Single substitutions in a nanobody directed at an AlpA family regulator

The target was an AlpA family transcriptional regulator from Bradyrhizobium, with the sequence: MSEVLYLKSAQVRARYGGASDMWIVRRMRDDGFPEPVYFGAQRFWRERDLVTWEKQQIKSPKERPARDMRRVRAAKKVVRA

The starting nanobody, numbered sequentially along its chain, was: EVQLVESGGGLVQAGGSLRLSCAASGSISIIILSRWYRQAPGKQRELVASIRGNGRTYYVDSVKGRFTISRDNAENTLYLQMNSLKPEDTAVYYCWDFRYGGRLSRYWGQGTQVTVSS

Structure prediction before any mutation:
């Protein structure tokens, strides 16, 4: 019987070296990072799904086109204004 | 707060085409993932297609090659182009978004009916 471990956002961030919430958002948006599961209003990630994703990243690291940093910087500038 | 409104459904003959639209309105947020689901009478809602915020797509086998999911970010609108329609495609079609605007949130549209006659 396999054990199922559920991680909160803080534990997921710690797993990846203190990554930000936005790092998780970008990984889900761009790199197939698993979406959370919900129990009531609370969200969790299954550790097994993270392990599967990590194996895919290690086996097949992708060369990615440069992200459009002009859009990201413009969005940050607008928020500051 | 985001509201999703589907349009473009209707009655079409087998072999025909329809394009569904899902217009989003409300607060600015980052789109992580968008999906189309469908629900035929007496059946459970099922995934049809998905598109990530970076544009990568996925389709269930029954619609591969016939349906195309796309997004127009300037118009904040998700599309489903449906070609070579079959009677078994008859269903209510729902759009769904997973977004981040300071918190992670999921949104559903109210649905649009697609009916494919033989």
């Amino acid at each position: 019987m396999s054990e199922v471990l559920y991680l909160k956002s803080a534990q997921v961030r710690a797993r990846y070296g203190g990554a930000s919430d936005m790092w998780i958002v970008r990984r889900m948006r761009d790199d197939g990072f698993p979406e959370p599961v919900y129990f009531g209003a609370q969200r969790f990630w299954r550790e097994r799904d993270l392990v599967t994703w990590e194996k895919q990243q290690i086996k097949s690291p992708k060369e990615r086109p440069a992200r459009d940093m002009r859009r990201v910087r413009a969005a940050k500038k607008v928020v500051r204004a | 707060e985001v509201q999703l409104v589907e349009s473009g459904g209707g009655l079409v003959q087998a072999g025909g085409s329809l394009r569904l639209s899902c217009a989003a309105s409300g607060s600015i947020s980052i789109i992580i993932l968008s999906r189309w689901y469908r629900q035929a009478p007496g059946k459970q809602r099922e995934l049809v297609a998905s598109i990530r915020g970076n544009g990568r797509t996925y389709y269930v086998d029954s619609v591969k090659g016939r349906f195309t999911i796309s997004r127009d970010n300037a118009e904040n609108t998700l599309y489903l182009q449906m070609n070579s329609l079959k009677p078994e495609d008859t269903a209510v079609y729902y759009c769904w978004d997973f977004r981040y605007g300071g918190r992670l949130s999921r949104y559903w549209g109210q649905g649009t009916q697609v009916t494919v006659s033989s």

All structures and outcomes described here were predicted by computer, and none was measured in the laboratory.

The first round introduced G53N in the binder's CDR2, where glycine had only grazed target R29. The predicted effect was strongly negative. Asparagine lay against R29, but binder N54 lost hold of target D30, and the salt bridge to target E35 passed from binder R35 to R52. A side chain here probably crowded the loop.

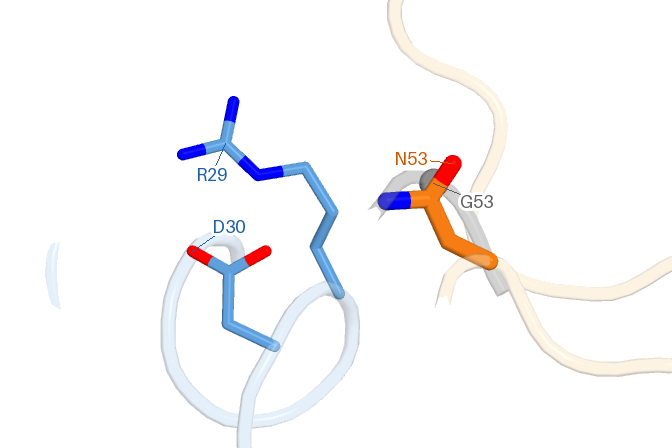
G53N beside target R29 and D30, with the old side chain in gray, the new one in orange and target residues in blue. These views use one predicted model apiece and draw its polar contacts as dashes; only those that persist from model to model count as bonds in the text.

Next, F98V replaced a CDR3 phenylalanine that rested on target M28 and P36. The variant ranked far worse and could not be placed reliably on the target. Valine was presumably too short to cover this nonpolar patch.

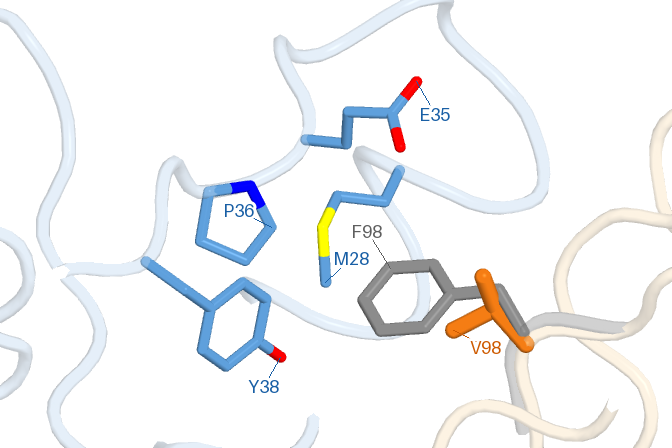
F98V laid onto the earlier design's pose, with target M28, E35, P36 and Y38.

In CDR1, R35K altered an arginine that formed a salt bridge with target E35. The substitution was predicted to be beneficial and was carried forward in the best design so far. Lysine kept the bridge, while binder R52 gained a hydrogen bond to the backbone of target F33 and binder N54 settled against target R29. The smaller charged group may have let CDR2 fit more closely.

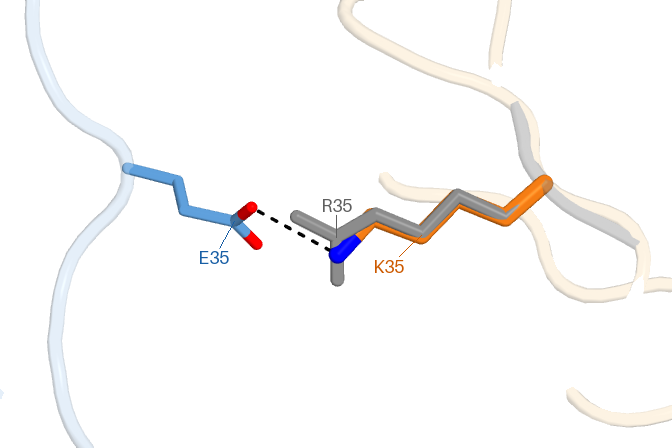
R35K and target E35, with the old binder laid onto the new pose.

The same exchange followed in CDR3 as R106K, at an arginine lying against target Y38. It ranked far worse than the best design so far, and no dependable model of the complex emerged. Positive charge alone was evidently insufficient, perhaps because arginine's flat guanidinium group suits an aromatic ring better than lysine's amine does.

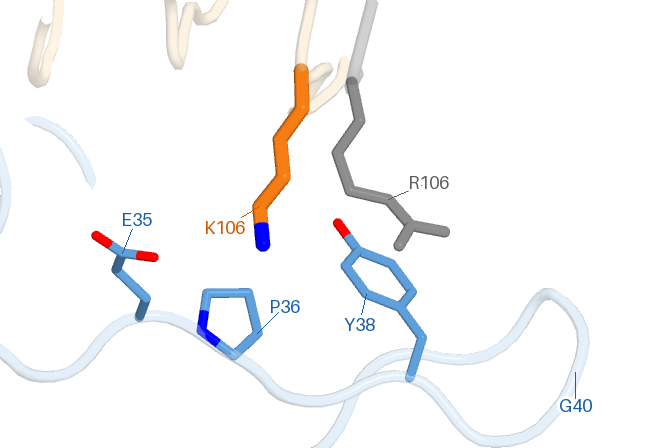
R106K with target E35, P36, Y38 and G40.

Round five tested Y100I, at a CDR3 tyrosine that covered M22 and V25 on a target helix. This was predicted to be highly deleterious. The binder's position became uncertain, so no new contacts could be assigned. Isoleucine is hydrophobic, but its branched shape may have been a poor replacement for the ring.

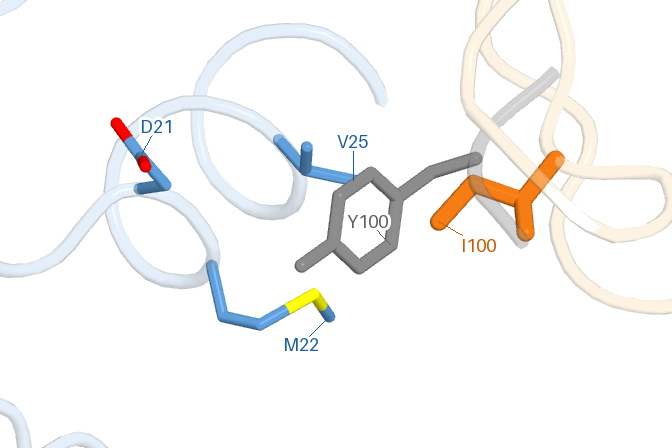
Y100I with target D21, M22 and V25.

L104A shortened a CDR3 leucine in contact with target M28 and R43. The variant was expected to be a weaker binder. Alanine no longer reached M28 and only brushed R43, which suggested that leucine's length was needed to span the gap between the target's helix and strand.

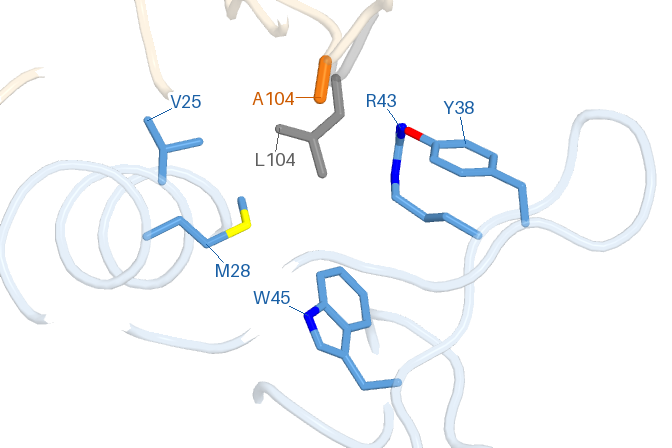
L104A with target V25, M28, Y38, R43 and W45.

L104H then put a polar ring in place of the same leucine, again at target M28 and R43. The predicted effect was strongly negative. Histidine found no lasting contact and the binder shifted. Binder N54 left target R29, which met R52 instead, and binder S105 gained a hydrogen bond to target Y38. Together, the two substitutions pointed to a need for nonpolar bulk.

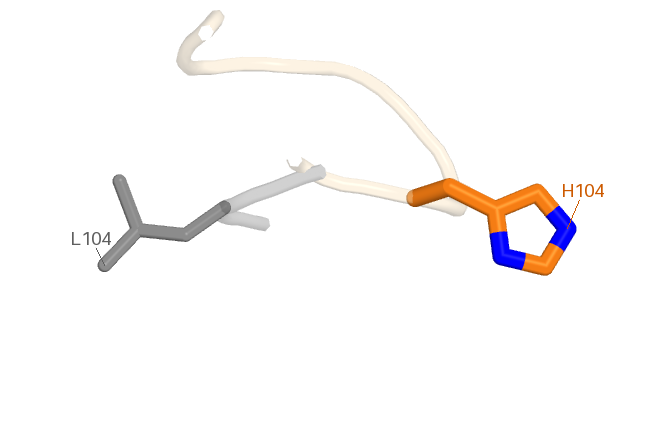
L104H, with the old binder laid onto the new pose and no target residue near enough to be drawn.

R106E reversed the charge of the CDR3 arginine beside target Y38. The design ranked far worse. Glutamate made no consistent contact, and binder R52 lost both its packing against target G32 and its hydrogen bond to the target F33 backbone. As with lysine, losing arginine's fit against the tyrosine was a plausible cause.

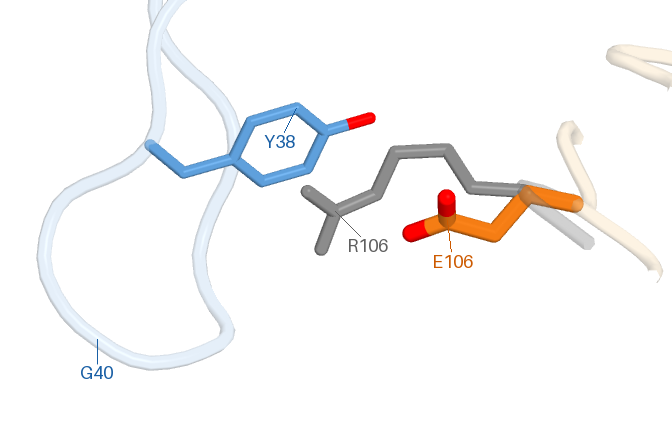
R106E with target Y38 and G40.

In round nine, L33S replaced a CDR1 leucine that pressed against target E35. The variant was expected to be a stronger binder and became the best design so far, now carrying both R35K and L33S. Serine donated a hydrogen bond to E35, binder R52 gained packing and a salt bridge there, and binder F98 also reached it. A small hydroxyl probably suited the carboxylate better than a hydrocarbon did, while leaving room for its neighbors.

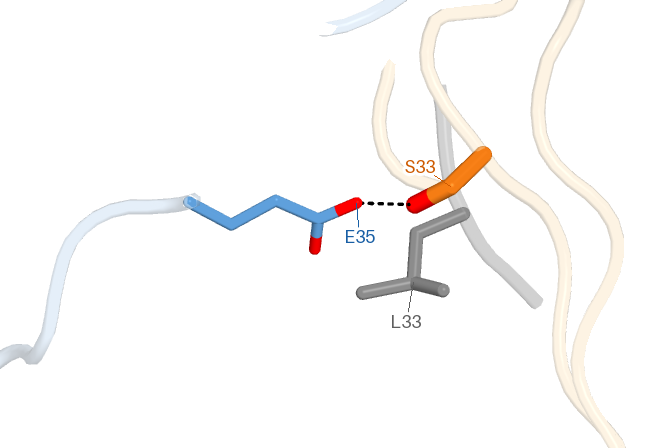
L33S with target E35.

F98V was repeated on this background, where the phenylalanine touched target M28, E35 and P36. It was predicted to be very harmful. Valine made only glancing contact with E35, and binder L104 lost a backbone hydrogen bond to target R43. The added polar contacts around E35 apparently could not make up for the missing ring.

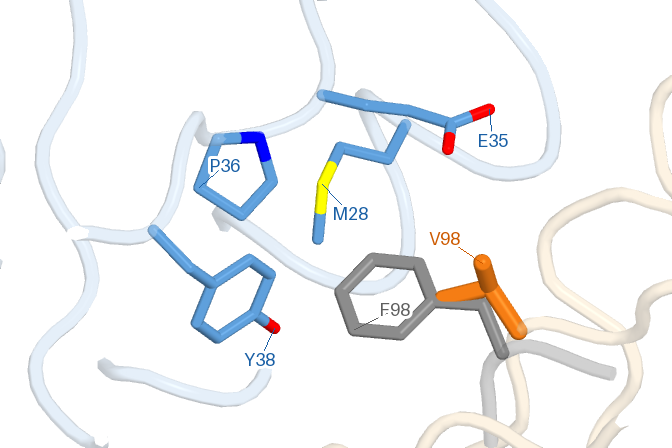
F98V with target M28, E35, P36 and Y38.

F98H exchanged that phenylalanine, still on target M28, E35 and P36, for a smaller, polar ring. This variant ranked far worse. Histidine stayed against E35 and P36 and hydrogen bonded to E35, which binder I32 now also touched, but the M28 contact and the salt bridge from binder K35 disappeared. Neither replacement had retained a contact with M28, so covering the methionine seemed important.

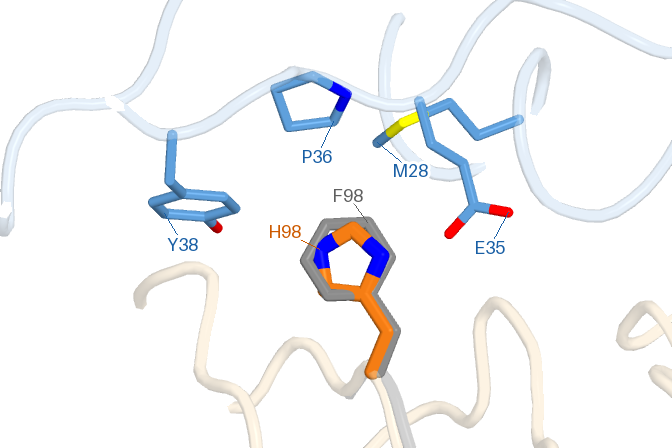
F98H with target M28, E35, P36 and Y38.

G53L placed a large nonpolar side chain on the CDR2 glycine that skimmed target R29. The predicted effect was large and negative. Leucine and binder I30 both met R29, and binder R106 bonded to the backbone of target G40. However, binder N54 lost its packing and backbone hydrogen bond with R29, and binder K35 lost its salt bridge. Like asparagine, leucine appeared to displace the neighboring N54.

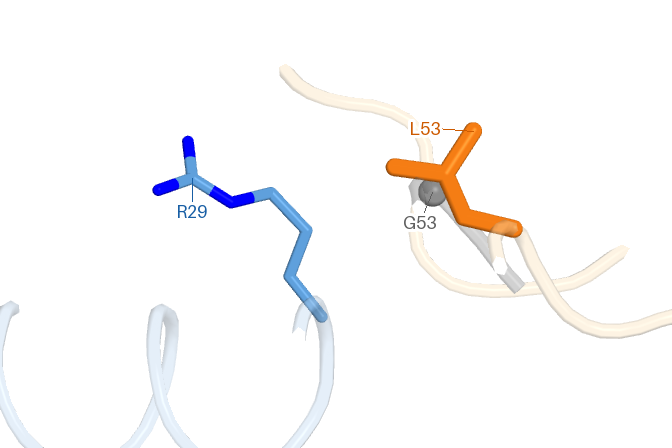
G53L with target R29.

In CDR1, I30L swapped the isoleucine resting on target M22 for its isomer. The substitution was predicted to be neutral and was not retained. Leucine lay against target R29 instead, so one contact may simply have compensated for the other.

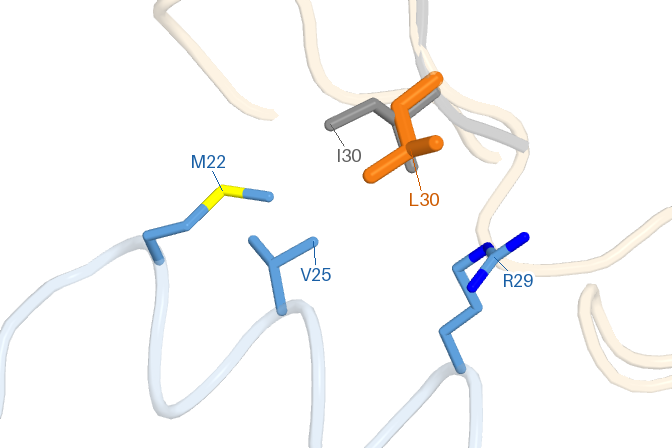
I30L with target M22, V25 and R29.

Y100S removed the CDR3 ring that covered target M22 and V25. The variant ranked worse than the best design so far. Serine still touched V25 but no longer reached M22. Taken with Y100I, this suggested that tyrosine's broad surface suited the helix, although the contacts did not explain why isoleucine, tested on an earlier background, had cost more.

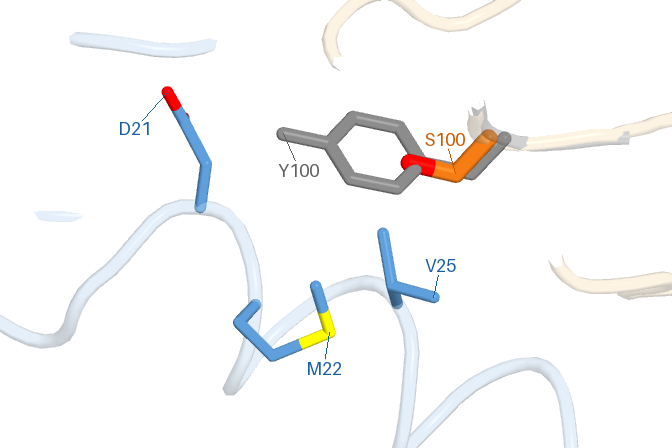
Y100S with target D21, M22 and V25.

S33N enlarged the CDR1 serine that hydrogen bonded to target E35. It was predicted to be deleterious. Asparagine also bonded to E35 and packed against it, but the binder moved on the target. Since both leucine and asparagine fared worse than serine, small size probably mattered alongside polarity.

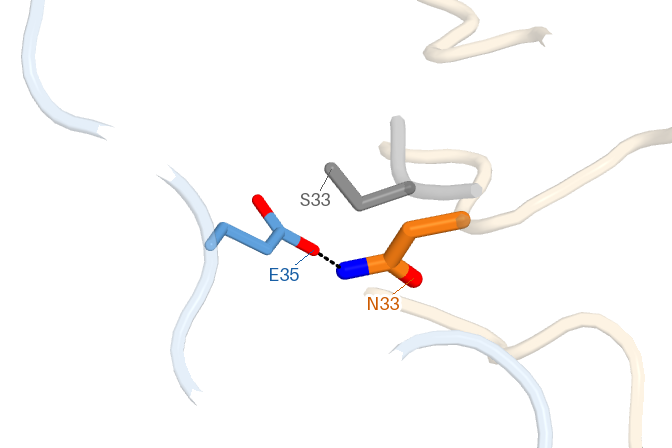
S33N with target E35.

N54D altered a CDR2 asparagine that lay against target R29 and D30 and hydrogen bonded to the backbone of each. The result was expected to be a weaker binder. Aspartate kept only the bond between its own backbone and that of R29, and binder K35 lost its salt bridge to target E35. An aspartate side chain cannot donate a hydrogen bond as the amide does, and it may also have been repelled by D30.

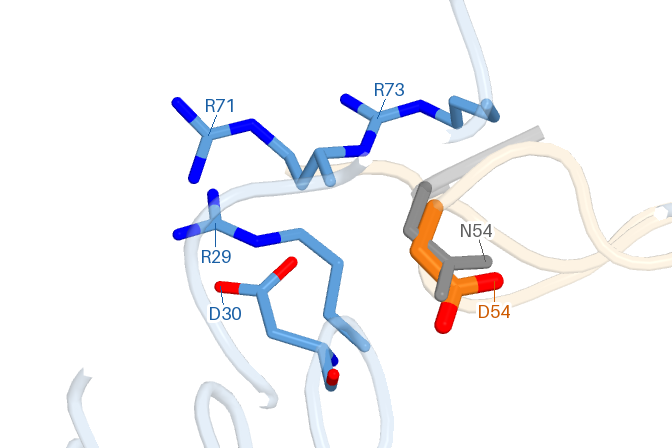
N54D with target R29, D30, R71 and R73.

R106E was then tested with S33 present, the arginine still lying against target Y38. The predicted effect was negative, though smaller than before. Glutamate scarcely reached Y38, and a new contact between binder Y100 and target D21 did not offset the loss. This again suggested that arginine was the better partner for the ring.

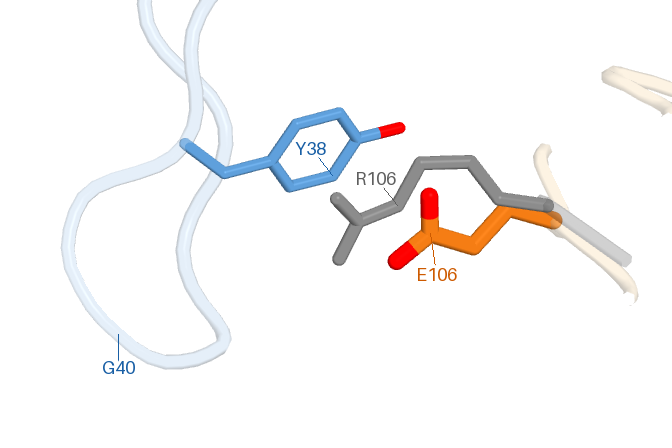
R106E with target Y38 and G40.

R56E reversed the charge of a CDR2 arginine that had no persistent target contact in the best design so far. It was predicted to be harmless, but offered no advantage and was not kept. Glutamate likewise found no partner, which probably accounted for the tolerance. Binder R52 lost its packing and salt bridge with target E35 at no evident cost.

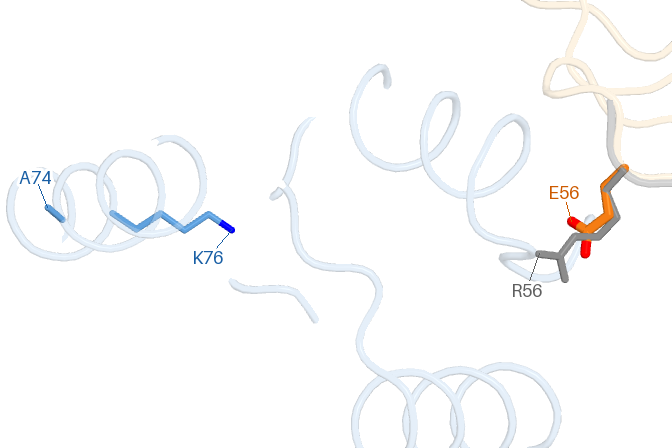
R56E with target A74 and K76.

I32R replaced the CDR1 isoleucine seated on target V25 and M28. The variant ranked far worse, and its placement on the target was unresolved. A long, charged side chain was probably ill suited to this hydrophobic face of the helix.

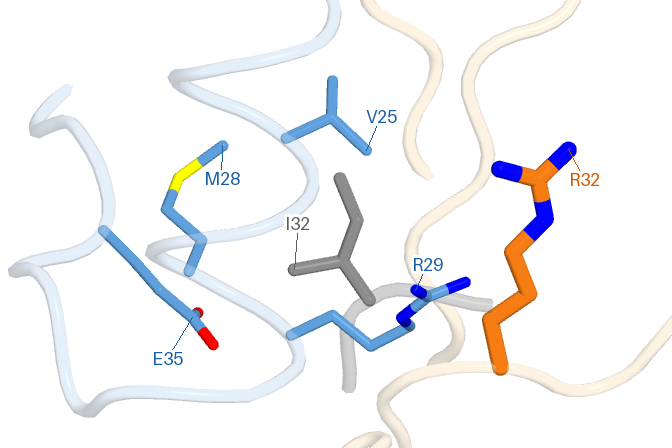
I32R laid onto the earlier design's pose, with target V25, M28, R29 and E35.

The best design overall combined L33S with R35K, ranked far better than the starting nanobody and had a confidently predicted interface. Its sequence was: EVQLVESGGGLVQAGGSLRLSCAASGSISIIISSKWYRQAPGKQRELVASIRGNGRTYYVDSVKGRFTISRDNAENTLYLQMNSLKPEDTAVYYCWDFRYGGRLSRYWGQGTQVTVSS

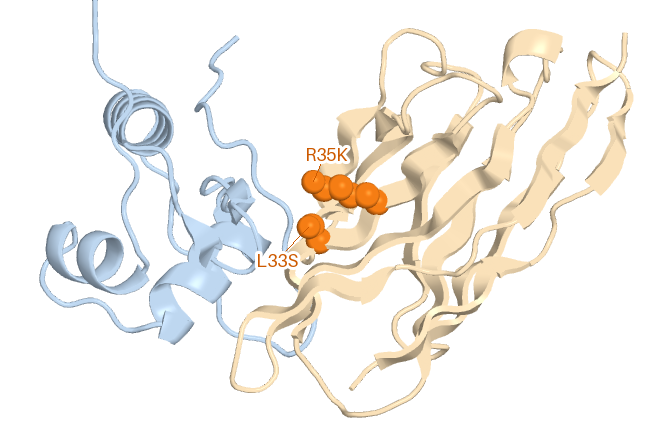
The whole final complex, with the target in pale blue, the binder in pale orange and the side chains changed by L33S and R35K as orange spheres.

The predictions favored a binder that covered the target's nonpolar surface with large, well-matched side chains. Binder I32, F98 and L104 converged on target M28, with I32 also reaching V25, F98 reaching P36, and L104 reaching R43 and W45. On either side, tyrosine was preferred at binder position 100, over target M22 and V25, and arginine at position 106, against target Y38. Around target E35, the preference was for a small hydrogen bond donor at binder position 33 and lysine at position 35. In CDR2, R52 and the neutral amide of N54 bonded to the target's backbone, with glycine between them.

By these predictions, the changes to avoid were adding a side chain at binder position 53, enlarging the serine at 33, introducing charge at 32 or 54, shrinking the residues at 98, 100 and 104 or making them more polar, and replacing R106, even with lysine. Of the positions tested, only 30 and 56 accepted a substitution with little predicted consequence.